# Mutating a minibinder against MraZ

The target is the transcriptional regulator MraZ from an unclassified Ruminococcus.

Target sequence: MRKFSRERAVNVKMAGKMLKGSYTQSVDAKGRMAFPAKLRELMGESYVLTRGVGGCIFVFTPELFDAKAEKLSEQPMTATITVQRTLMANAVDVDADKQGRILIPQRLREMAGIDSEAVVTGVTDHCEIWNADKWNEKNSISDEEYMKALEAAGF

Starting binder: SKLSEAERKKLEKELKKLQKEFNKYDDELDDIKKEQKKLRKAIRKAYASGASPAVIKALRAKYLKARKEYRKTFKKIQKVLEKIEKVEAKL

The predicted pose of the binder on its target:
């Protein structure tokens, strides 16, 4: 029987620190990309990648992915079947290697238009991997649009 | 706080018992995480191969059952950690 680990006990009690920031990363010819160390500190070394919204890749911890998938299953099948199928059919488990790199599956790289460069961004409870040019375009929301969105969210 | 030798030994024995209980549930949780991972992969492959709706439904039922067991075991871990903290506070 292994000894009690305070690190594992602390990890069980660590509540959702918010994921934030954006990090431009190189992607090598095999599709490997260093996952940003600041995000790894909060998320760990194992992730579930799947199709995101707007052409990105969603990155979840396995625990968060499973919780979200379970929550979707509480909805009527007829109302959510396309979302459930898209989420589950495209989900791939990946692990960071010793250098903190993950292999982004080719199918997801093709879907997201990722070649030699990507932007990894923290979005509160998950991360997203974007084509760098598309990220720069999406990040150009006008001040007026941004203010309206903030007001709609109760800011 | 200052405890008698007998009081300290009793608390230390209880702490070791709780730490063993934590390790037992933590191991169980790891097994459930492995099952969830296996089922995520099985569901993805079933969709890719065009499996029938009945096969998909059966796999999803197994996945949701594993989710229920995860939540139950996780609650046990949280309760054991609360007990450990209370004992440690007395030492």
């Amino acid at each position: 029987m292994r000894k009690f680990s305070r690190e594992r006990a602390v990890n069980v009690k660590m509540a959702g620190k918010m994921l934030k920031g954006s990090y431009t990363q190189s992607v090598d010819a095999k599709g490997r990309m260093a996952f940003p160390a600041k995000l790894r500190e909060l998320m760990g070394e194992s992730y579930v990648l799947t199709r995101g919204v707007g052409g990105c890749i969603f990155v979840f911890t396995p625990e968060l992915f499973d919780a979200k998938a379970e929550k979707l299953s509480e909805q009527p099948m007829t109302a959510t079947i396309t979302v459930q199928r898209t989420l589950m059919a495209n989900a791939v488990d990946v692990d960071a290697d010793k250098q903190g790199r993950i292999l982004i599956p080719q199918r997801l790289r093709e879907m997201a238009g990722i070649d030699s460069e990507a932007v990894v961004t923290g979005v509160t409870d998950h991360c997203e991997i974007w084509n760098a040019d598309k990220w720069n375009e999406k990040n150009s929301i006008s001040d007026e649009e941004y203010m309206k969105a903030l007001e709609a969210a109760g800011f | 706080s200052k405890l008698s030798e007998a009081e300290r030994k009793k608390l230390e024995k209880e702490l070791k018992k709780l730490q063993k209980e934590f390790n037992k549930y933590d191991d169980e949780l790891d097994d459930i995480k492995k099952e969830q991972k296996k089922l995520r992969k099985a569901i993805r492959k079933a969709y890719a191969s065009g499996a029938s709706p009945a096969v998909i439904k059966a796999l999803r039922a197994k996945y949701l059952k594993a989710r229920k067991e995860y939540r139950k075991t996780f609650k046990k871990i949280q309760k054991v950690l609360e007990k450990i903290e209370k004992v440690e506070a007395k030492l």

All structures and effects on binding here are computed, so they are plausible estimates rather than measurements.

## Trial 1: Asp27 to Glu, Arg40 to Gln

Problem: What happens when the first helix of the starting binder, our initial reference, takes Asp27 to Glu and Arg40 to Gln?

Solution: Predicted affinity decreases sharply, and the variant cannot be placed reliably on the target. In the reference, Asp27 pairs with target Arg2, while Arg40 lies against target Val48 and Phe65 and forms salt bridges with Asp66 and Asp93. Glu keeps its charge but Gln is neutral, making position 40 the likelier cause.

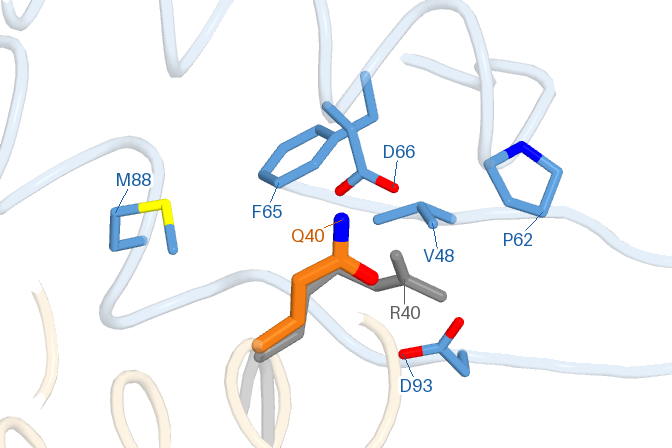
Arg40 to Gln, overlaid on the reference pose near target Phe65, Asp66 and Asp93, with the old side chain gray, the new one orange and target residues blue. These views use one predicted model apiece and draw its polar contacts as dashes; some don't hold up in repeat predictions, and the text doesn't count them.

## Trial 2: Arg40 to Glu, Glu88 to Leu

Problem: How does the binder fare with Arg40 to Glu and, in the second helix, Glu88 to Leu?

Solution: It is predicted to bind far worse, with no dependable pose. Glu40 would bring negative charge toward the target's Asp66 and Asp93, and Leu88 cannot keep the salt bridge to target Arg6. Either could contribute.

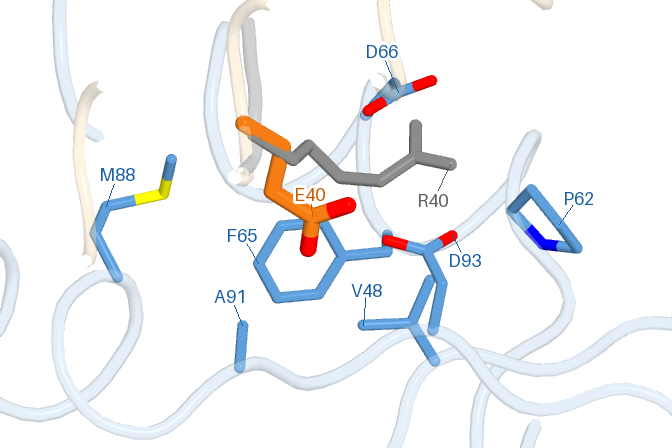
Arg40 to Glu, overlaid on the reference pose near target Asp66 and Asp93.

## Trial 3: Arg40 to Asn, Phe74 to Tyr

Problem: What follows from Arg40 to Asn with Phe74 to Tyr?

Solution: The pair is computed to be highly unfavorable, and the binding mode becomes uncertain. Tyr retains the ring that meets target Val12. Asn is short and uncharged, so losing arginine's salt bridges probably matters more.

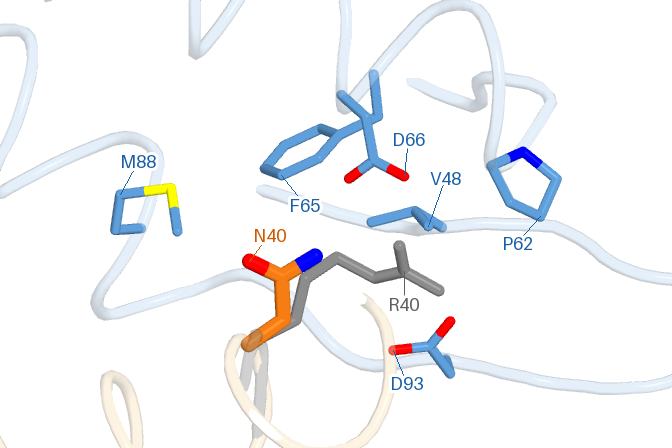
Arg40 to Asn, overlaid on the reference pose near target Val48, Asp66 and Asp93.

## Trial 4: Arg44 to Lys, Tyr47 to Val, Leu64 to Gln, Leu81 to Asn

Problem: What do Arg44 to Lys, Tyr47 to Val, Leu64 to Gln and Leu81 to Asn do together?

Solution: They are expected to reduce affinity greatly, leaving no trustworthy pose. In the reference, Arg44 hydrogen-bonds to the backbone of target Ala91, and Tyr47 covers target Arg85, Met88 and Ala89. Leu64 rests on target Glu70 and Ser73, and Leu81 on Ala9 and Val12. Shrinking the tyrosine and making both leucines polar may weaken several patches at once.

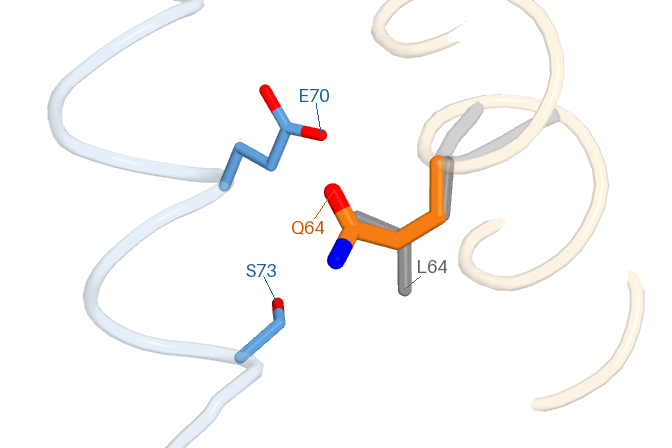
Leu64 to Gln, overlaid on the reference pose beside target Glu70 and Ser73.

## Trial 5: Arg40 to Ser, Arg44 to Phe

Problem: What is the effect of Arg40 to Ser and Arg44 to Phe, a helical turn apart?

Solution: The variant is far inferior by the score, and its placement is unresolved. Ser cannot replace the salt bridges to target Asp66 and Asp93. Phe might cover target Ala89 and Val92 as Arg44 does, but its ring cannot donate the hydrogen bond to Ala91.

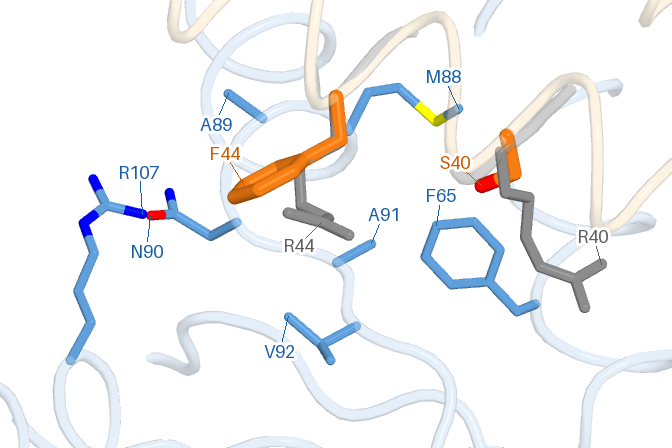
Arg40 to Ser and Arg44 to Phe, overlaid on the reference pose near target Phe65, Ala89, Ala91 and Val92.

## Trial 6: Arg40 to Phe, Arg60 to Lys, Arg71 to Pro, Ile77 to Val

Problem: Where do Arg40 to Phe, Arg60 to Lys, Arg71 to Pro and Ile77 to Val leave the design?

Solution: Predicted affinity decreases steeply, and no convincing complex emerges. Phe40 has no charge for the target's aspartates, while Pro71 cannot pair with target Glu70 and may distort the second helix. The other mutations look milder, altering hydrogen bonds to target Ser73 and Gln84 and trimming a side chain beside target Val12.

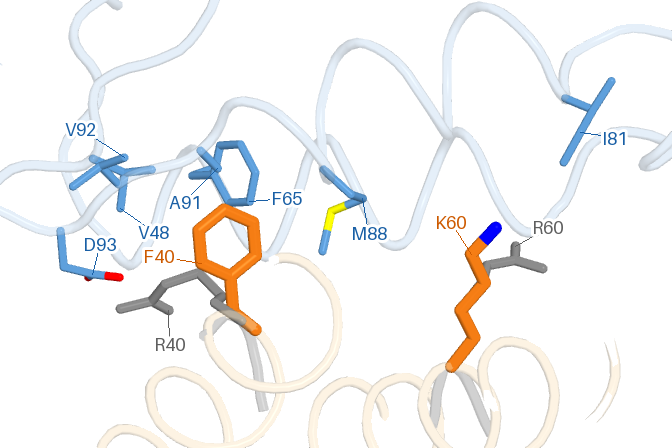
Arg40 to Phe and Arg60 to Lys, overlaid on the reference pose near target Phe65, Ile81, Met88 and Asp93.

## Trial 7: Arg60 to Phe, Tyr63 to Phe, Arg67 to Lys, Glu88 to Asn

Problem: How does the second helix respond to Arg60 to Phe, Tyr63 to Phe, Arg67 to Lys and Glu88 to Asn?

Solution: This variant is predicted to bind much worse, and its pose is doubtful. It removes the groups that hydrogen-bond to target Ser73, Gln84 and Asp66 and the charge that pairs with target Arg6, and it shortens the side chain reaching target Glu70. The combined polar losses may be responsible, but no single mutation can be blamed.

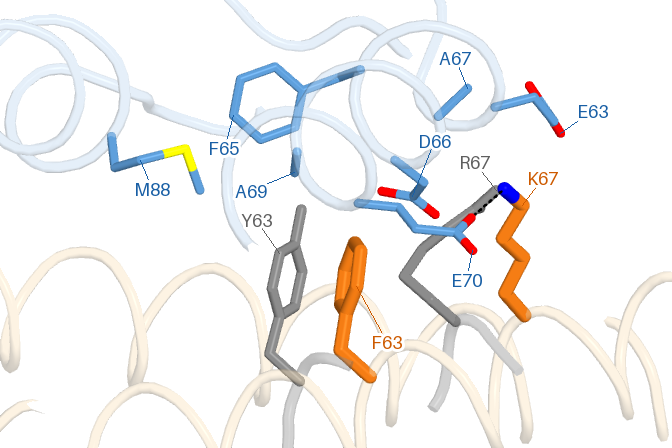
Arg67 to Lys and Tyr63 to Phe near target Asp66, Glu70 and Met88.

## Trial 8: Ala48 to Gln, Lys75 to Ala

Problem: What comes of Ala48 to Gln in the first helix and Lys75 to Ala in the second?

Solution: The pair is expected to enhance affinity, and the variant becomes the reference. Ala48 has no lasting contact, whereas the longer Gln hydrogen-bonds to the backbone of target Ala89. Position 75 has no stable partner before or after, so the new bond is the likelier explanation, though it is not tested alone.

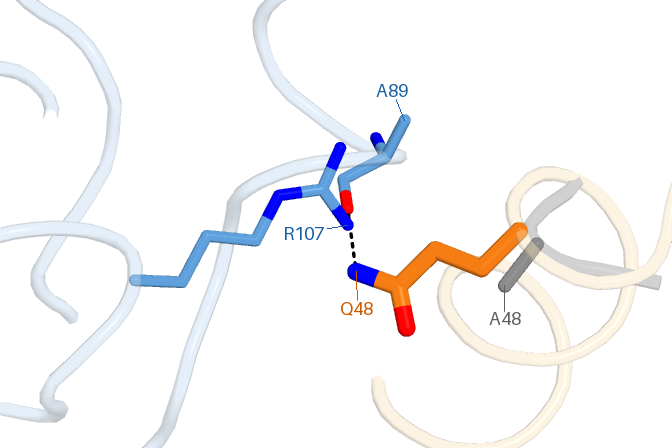
Ala48 to Gln beside target Ala89 and Arg107.

## Trial 9: Phe22 to Trp, Leu81 to Phe

Problem: What changes with the larger side chains of Phe22 to Trp and Leu81 to Phe?

Solution: Predicted affinity is about the same, so the reference stays. Trp22 keeps target Phe4 and Ala9 and adds Arg8 and Val12, while Phe81 trades target Val12 for Phe4 and Val10. Binder Asn23 shifts toward target Lys3 and Phe4, and binder Asp27 loses its salt bridge to Arg2. Gains and losses may cancel.

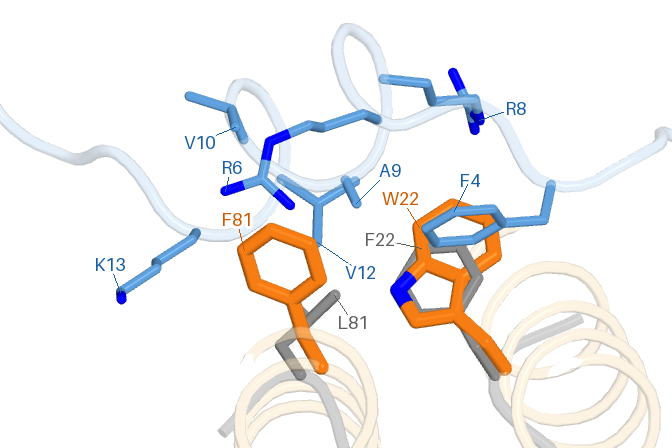
Leu81 to Phe and Phe22 to Trp near target Phe4, Ala9, Val10 and Val12.

## Trial 10: Arg60 to Lys, Ile77 to Tyr

Problem: How do Arg60 to Lys and Ile77 to Tyr compare with the reference?

Solution: They are computed to be roughly neutral and are not kept. Lys60 preserves the hydrogen bond to target Gln84, and Tyr77 still meets target Val12, so each seems to do its predecessor's job. Binder Phe74 loses target Val12 and Leu81 loses target Lys13, at little apparent cost.

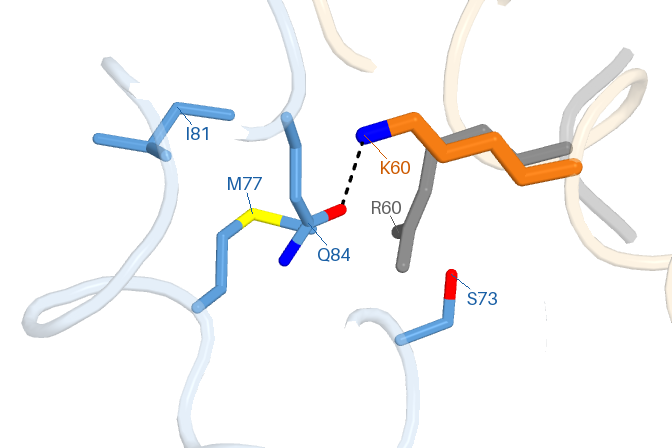
Arg60 to Lys near target Ser73 and Gln84.

## Trial 11: Phe22 to Trp, Asp26 to Glu, Arg60 to Phe, Arg71 to Lys

Problem: What results from Phe22 to Trp, Asp26 to Glu, Arg60 to Phe and Arg71 to Lys?

Solution: The variant is predicted to bind better, and all four mutations enter the reference. Phe60 exchanges a hydrogen bond to target Gln84 for packing against Ser73, Gln84 and Met88, and Lys71 keeps the salt bridge to target Glu70. Trp22 now lies along target Arg2, Lys3 and Phe4. Glu26 touches target Arg2 without the old salt bridges, and binder Asp30 switches from Arg8 to Arg2.

The ring beside the target's nonpolar Met88 is a plausible gain. Yet Phe60 also appears in trial 7 and Trp22 in trial 9, so the credit belongs to the combination.

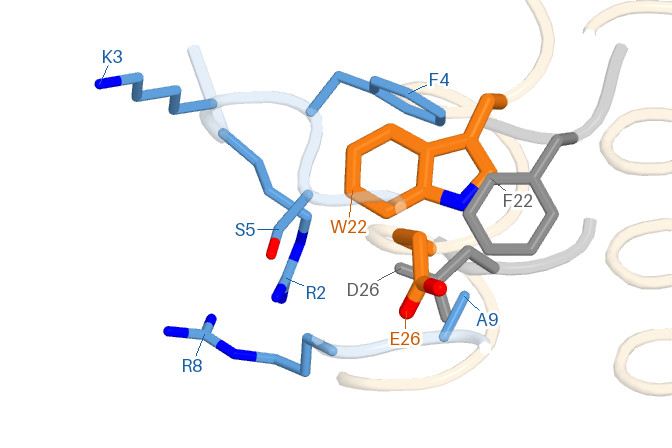
Phe22 to Trp and Asp26 to Glu near target Arg2, Lys3, Phe4 and Arg8.

## Trial 12: Tyr63 to Pro, Phe74 to Leu, Gln78 to Arg, Glu85 to Gly

Problem: What do Tyr63 to Pro, Phe74 to Leu, Gln78 to Arg and Glu85 to Gly do in the second helix?

Solution: Predicted affinity decreases greatly. Pro63 loses the hydrogen bond to target Asp66 and the packing against Asp66, Ala69 and Met88, and Leu74 loses target Val12. Positions 78 and 85 have little or no contact to lose. Pro and Gly also favor helices poorly, which may compound the loss.

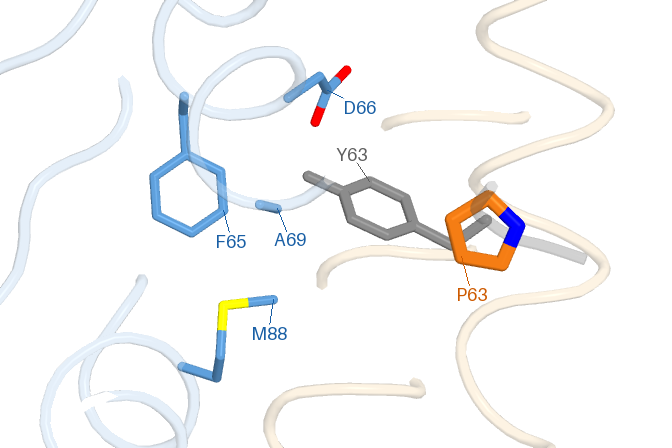
Tyr63 to Pro near target Asp66, Ala69 and Met88.

## Trial 13: Arg40 to Tyr, Phe60 to Ser

Problem: How does the design do with Arg40 to Tyr and Phe60 to Ser?

Solution: It is far inferior by the score and has no credible docked position. Ser60 is probably too small to cover target Ser73, Gln84 and Met88. Tyr40, like every earlier replacement there, lacks a positive charge for target Asp66 and Asp93.

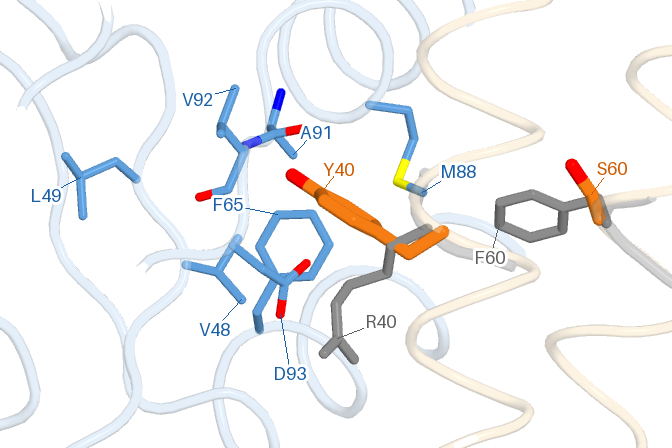
Arg40 to Tyr and Phe60 to Ser, overlaid on the reference pose near target Phe65, Met88 and Asp93.

## Trial 14: Asp30 to Ser, Tyr47 to Leu, Leu64 to Met, Lys71 to Ser

Problem: What is the outcome of Asp30 to Ser, Tyr47 to Leu, Leu64 to Met and Lys71 to Ser?

Solution: The set is computed to be unfavorable. The serines give up salt bridges to target Arg2 and Glu70, although binder Glu26 picks up the one to Arg2. Met64 keeps target Glu70 but loses Ser73, while Leu47 retains all of tyrosine's partners. The lost charges are a reasonable suspect.

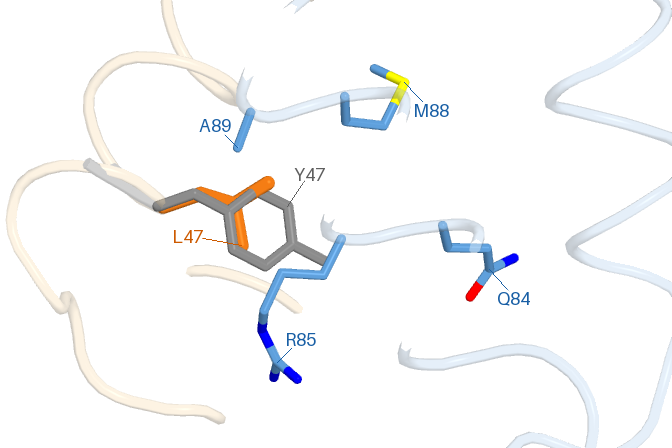
Tyr47 to Leu beside target Arg85, Met88 and Ala89.

## Trial 15: Lys37 to Arg, Phe74 to Tyr

Problem: What difference do Lys37 to Arg and Phe74 to Tyr make?

Solution: Predicted affinity hardly moves, and the reference stands. Arg37 rests on target Asp93 and pairs with Asp95 just as Lys does, while Tyr74 only grazes target Val12. This tolerance of Tyr74 points to Arg40 as the main loss in trial 3.

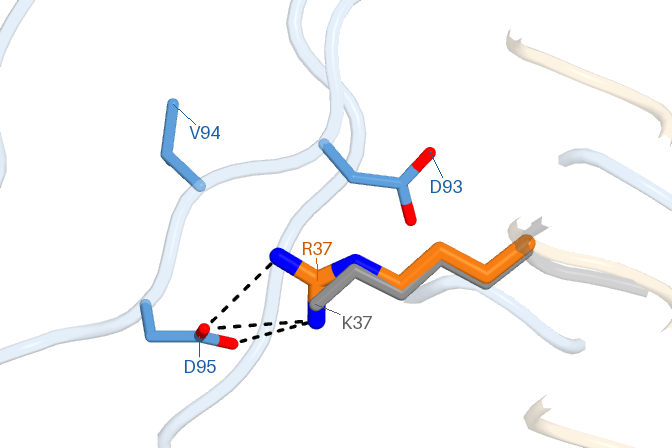
Lys37 to Arg beside target Asp93 and Asp95.

## Trial 16: Glu26 to Phe, Tyr63 to Phe

Problem: What happens with Glu26 to Phe and Tyr63 to Phe?

Solution: The pair is expected to reduce affinity. Without a hydroxyl, Phe63 cannot hydrogen-bond to target Asp66, and it also loses Met88. Phe26 leaves target Arg2 for Arg8 and Val12. The missing hydroxyl, shared with trial 7, may be the cause, though position 26 could contribute.

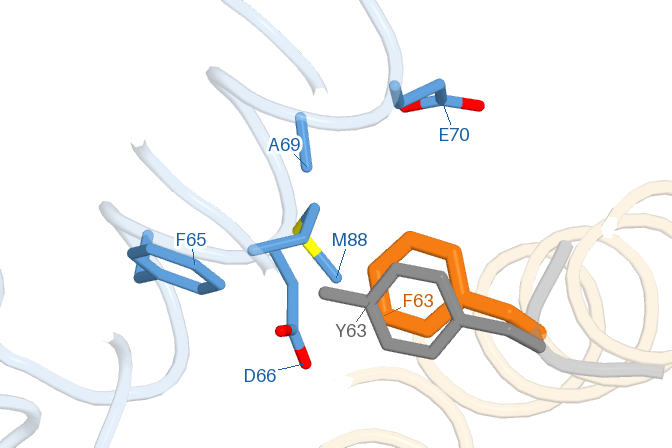
Tyr63 to Phe near target Asp66, Ala69 and Met88.

## Trial 17: Glu26 to Tyr, Glu85 to Arg

Problem: How do Glu26 to Tyr and Glu85 to Arg affect the design?

Solution: The variant is about level by the score and is not adopted. Tyr26 moves to target Lys3 and Glu7 and hydrogen-bonds to the latter. This perhaps offsets binder Asp30 losing target Arg2 and Phe74 losing target Val12. Arg85 gives up only a marginal contact with target Arg6.

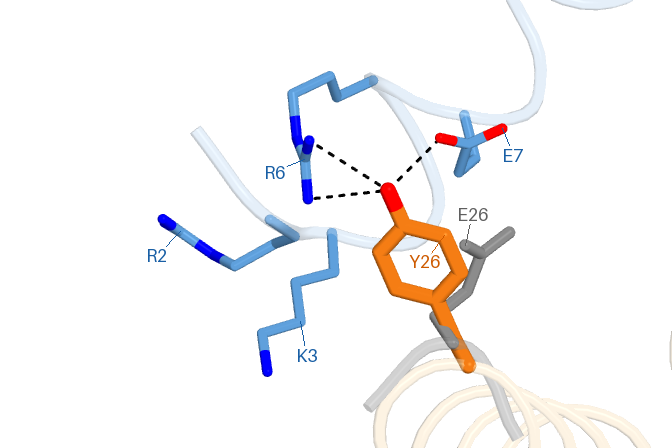
Glu26 to Tyr near target Arg2, Lys3 and Glu7.

## Trial 18: Arg44 to Met, Gln48 to Val

Problem: What follows from Arg44 to Met and Gln48 to Val in the first helix?

Solution: The variant is predicted to bind far worse. Met44 keeps target Ala89 but loses Val92 and the hydrogen bond to the Ala91 backbone. Val48 loses the bond to the Ala89 backbone and only brushes Ala89 and Arg107. This stretch of the target seems to need hydrogen-bond donors, which neither new side chain supplies.

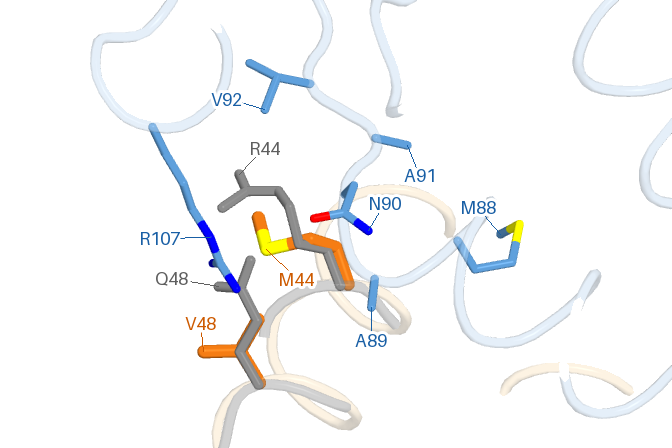
Arg44 to Met and Gln48 to Val near target Ala89, Ala91, Val92 and Arg107.

## What MraZ wants from a binder

The best design is the reference from trial 11, which is predicted to bind far better than the start and has a confidently modelled interface. It carries Phe22 to Trp, Asp26 to Glu, Ala48 to Gln, Arg60 to Phe, Arg71 to Lys and Lys75 to Ala.

Final binder: SKLSEAERKKLEKELKKLQKEWNKYEDELDDIKKEQKKLRKAIRKAYQSGASPAVIKALFAKYLKARKEYKKTFAKIQKVLEKIEKVEAKL

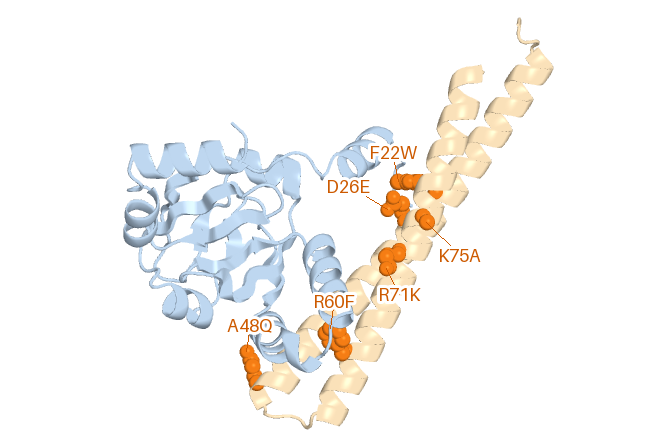
The final complex, with the target pale blue, the binder pale orange and side chains that differ from the start as orange spheres.

The predictions most consistently favor binder Arg40, which spans target Val48 and Phe65 and pairs with Asp66 and Asp93. Every variant replacing it fares far worse, though each carries other mutations too. They also favor positive charge at binder position 37 for target Asp95, and at 67 and 71 for target Glu70.

Long hydrogen-bond donors are preferred at binder positions 44 and 48, facing the target backbone at Ala91 and Ala89. Around target Met88, the best design places Ile43, Tyr47, Phe60 and Tyr63, whose hydroxyl also reaches target Asp66. At the target's N-terminal end, it offers Trp22, Leu81 and Ile84 to Phe4, and acidic side chains to Arg2 and Arg6. Binder positions 26, 74, 77 and 85 appear more forgiving.

The predictions argue against removing the charge at binder position 40, making 44 and 48 nonpolar, dropping the Tyr63 hydroxyl, putting proline in the second helix, or stripping several polar contacts at once.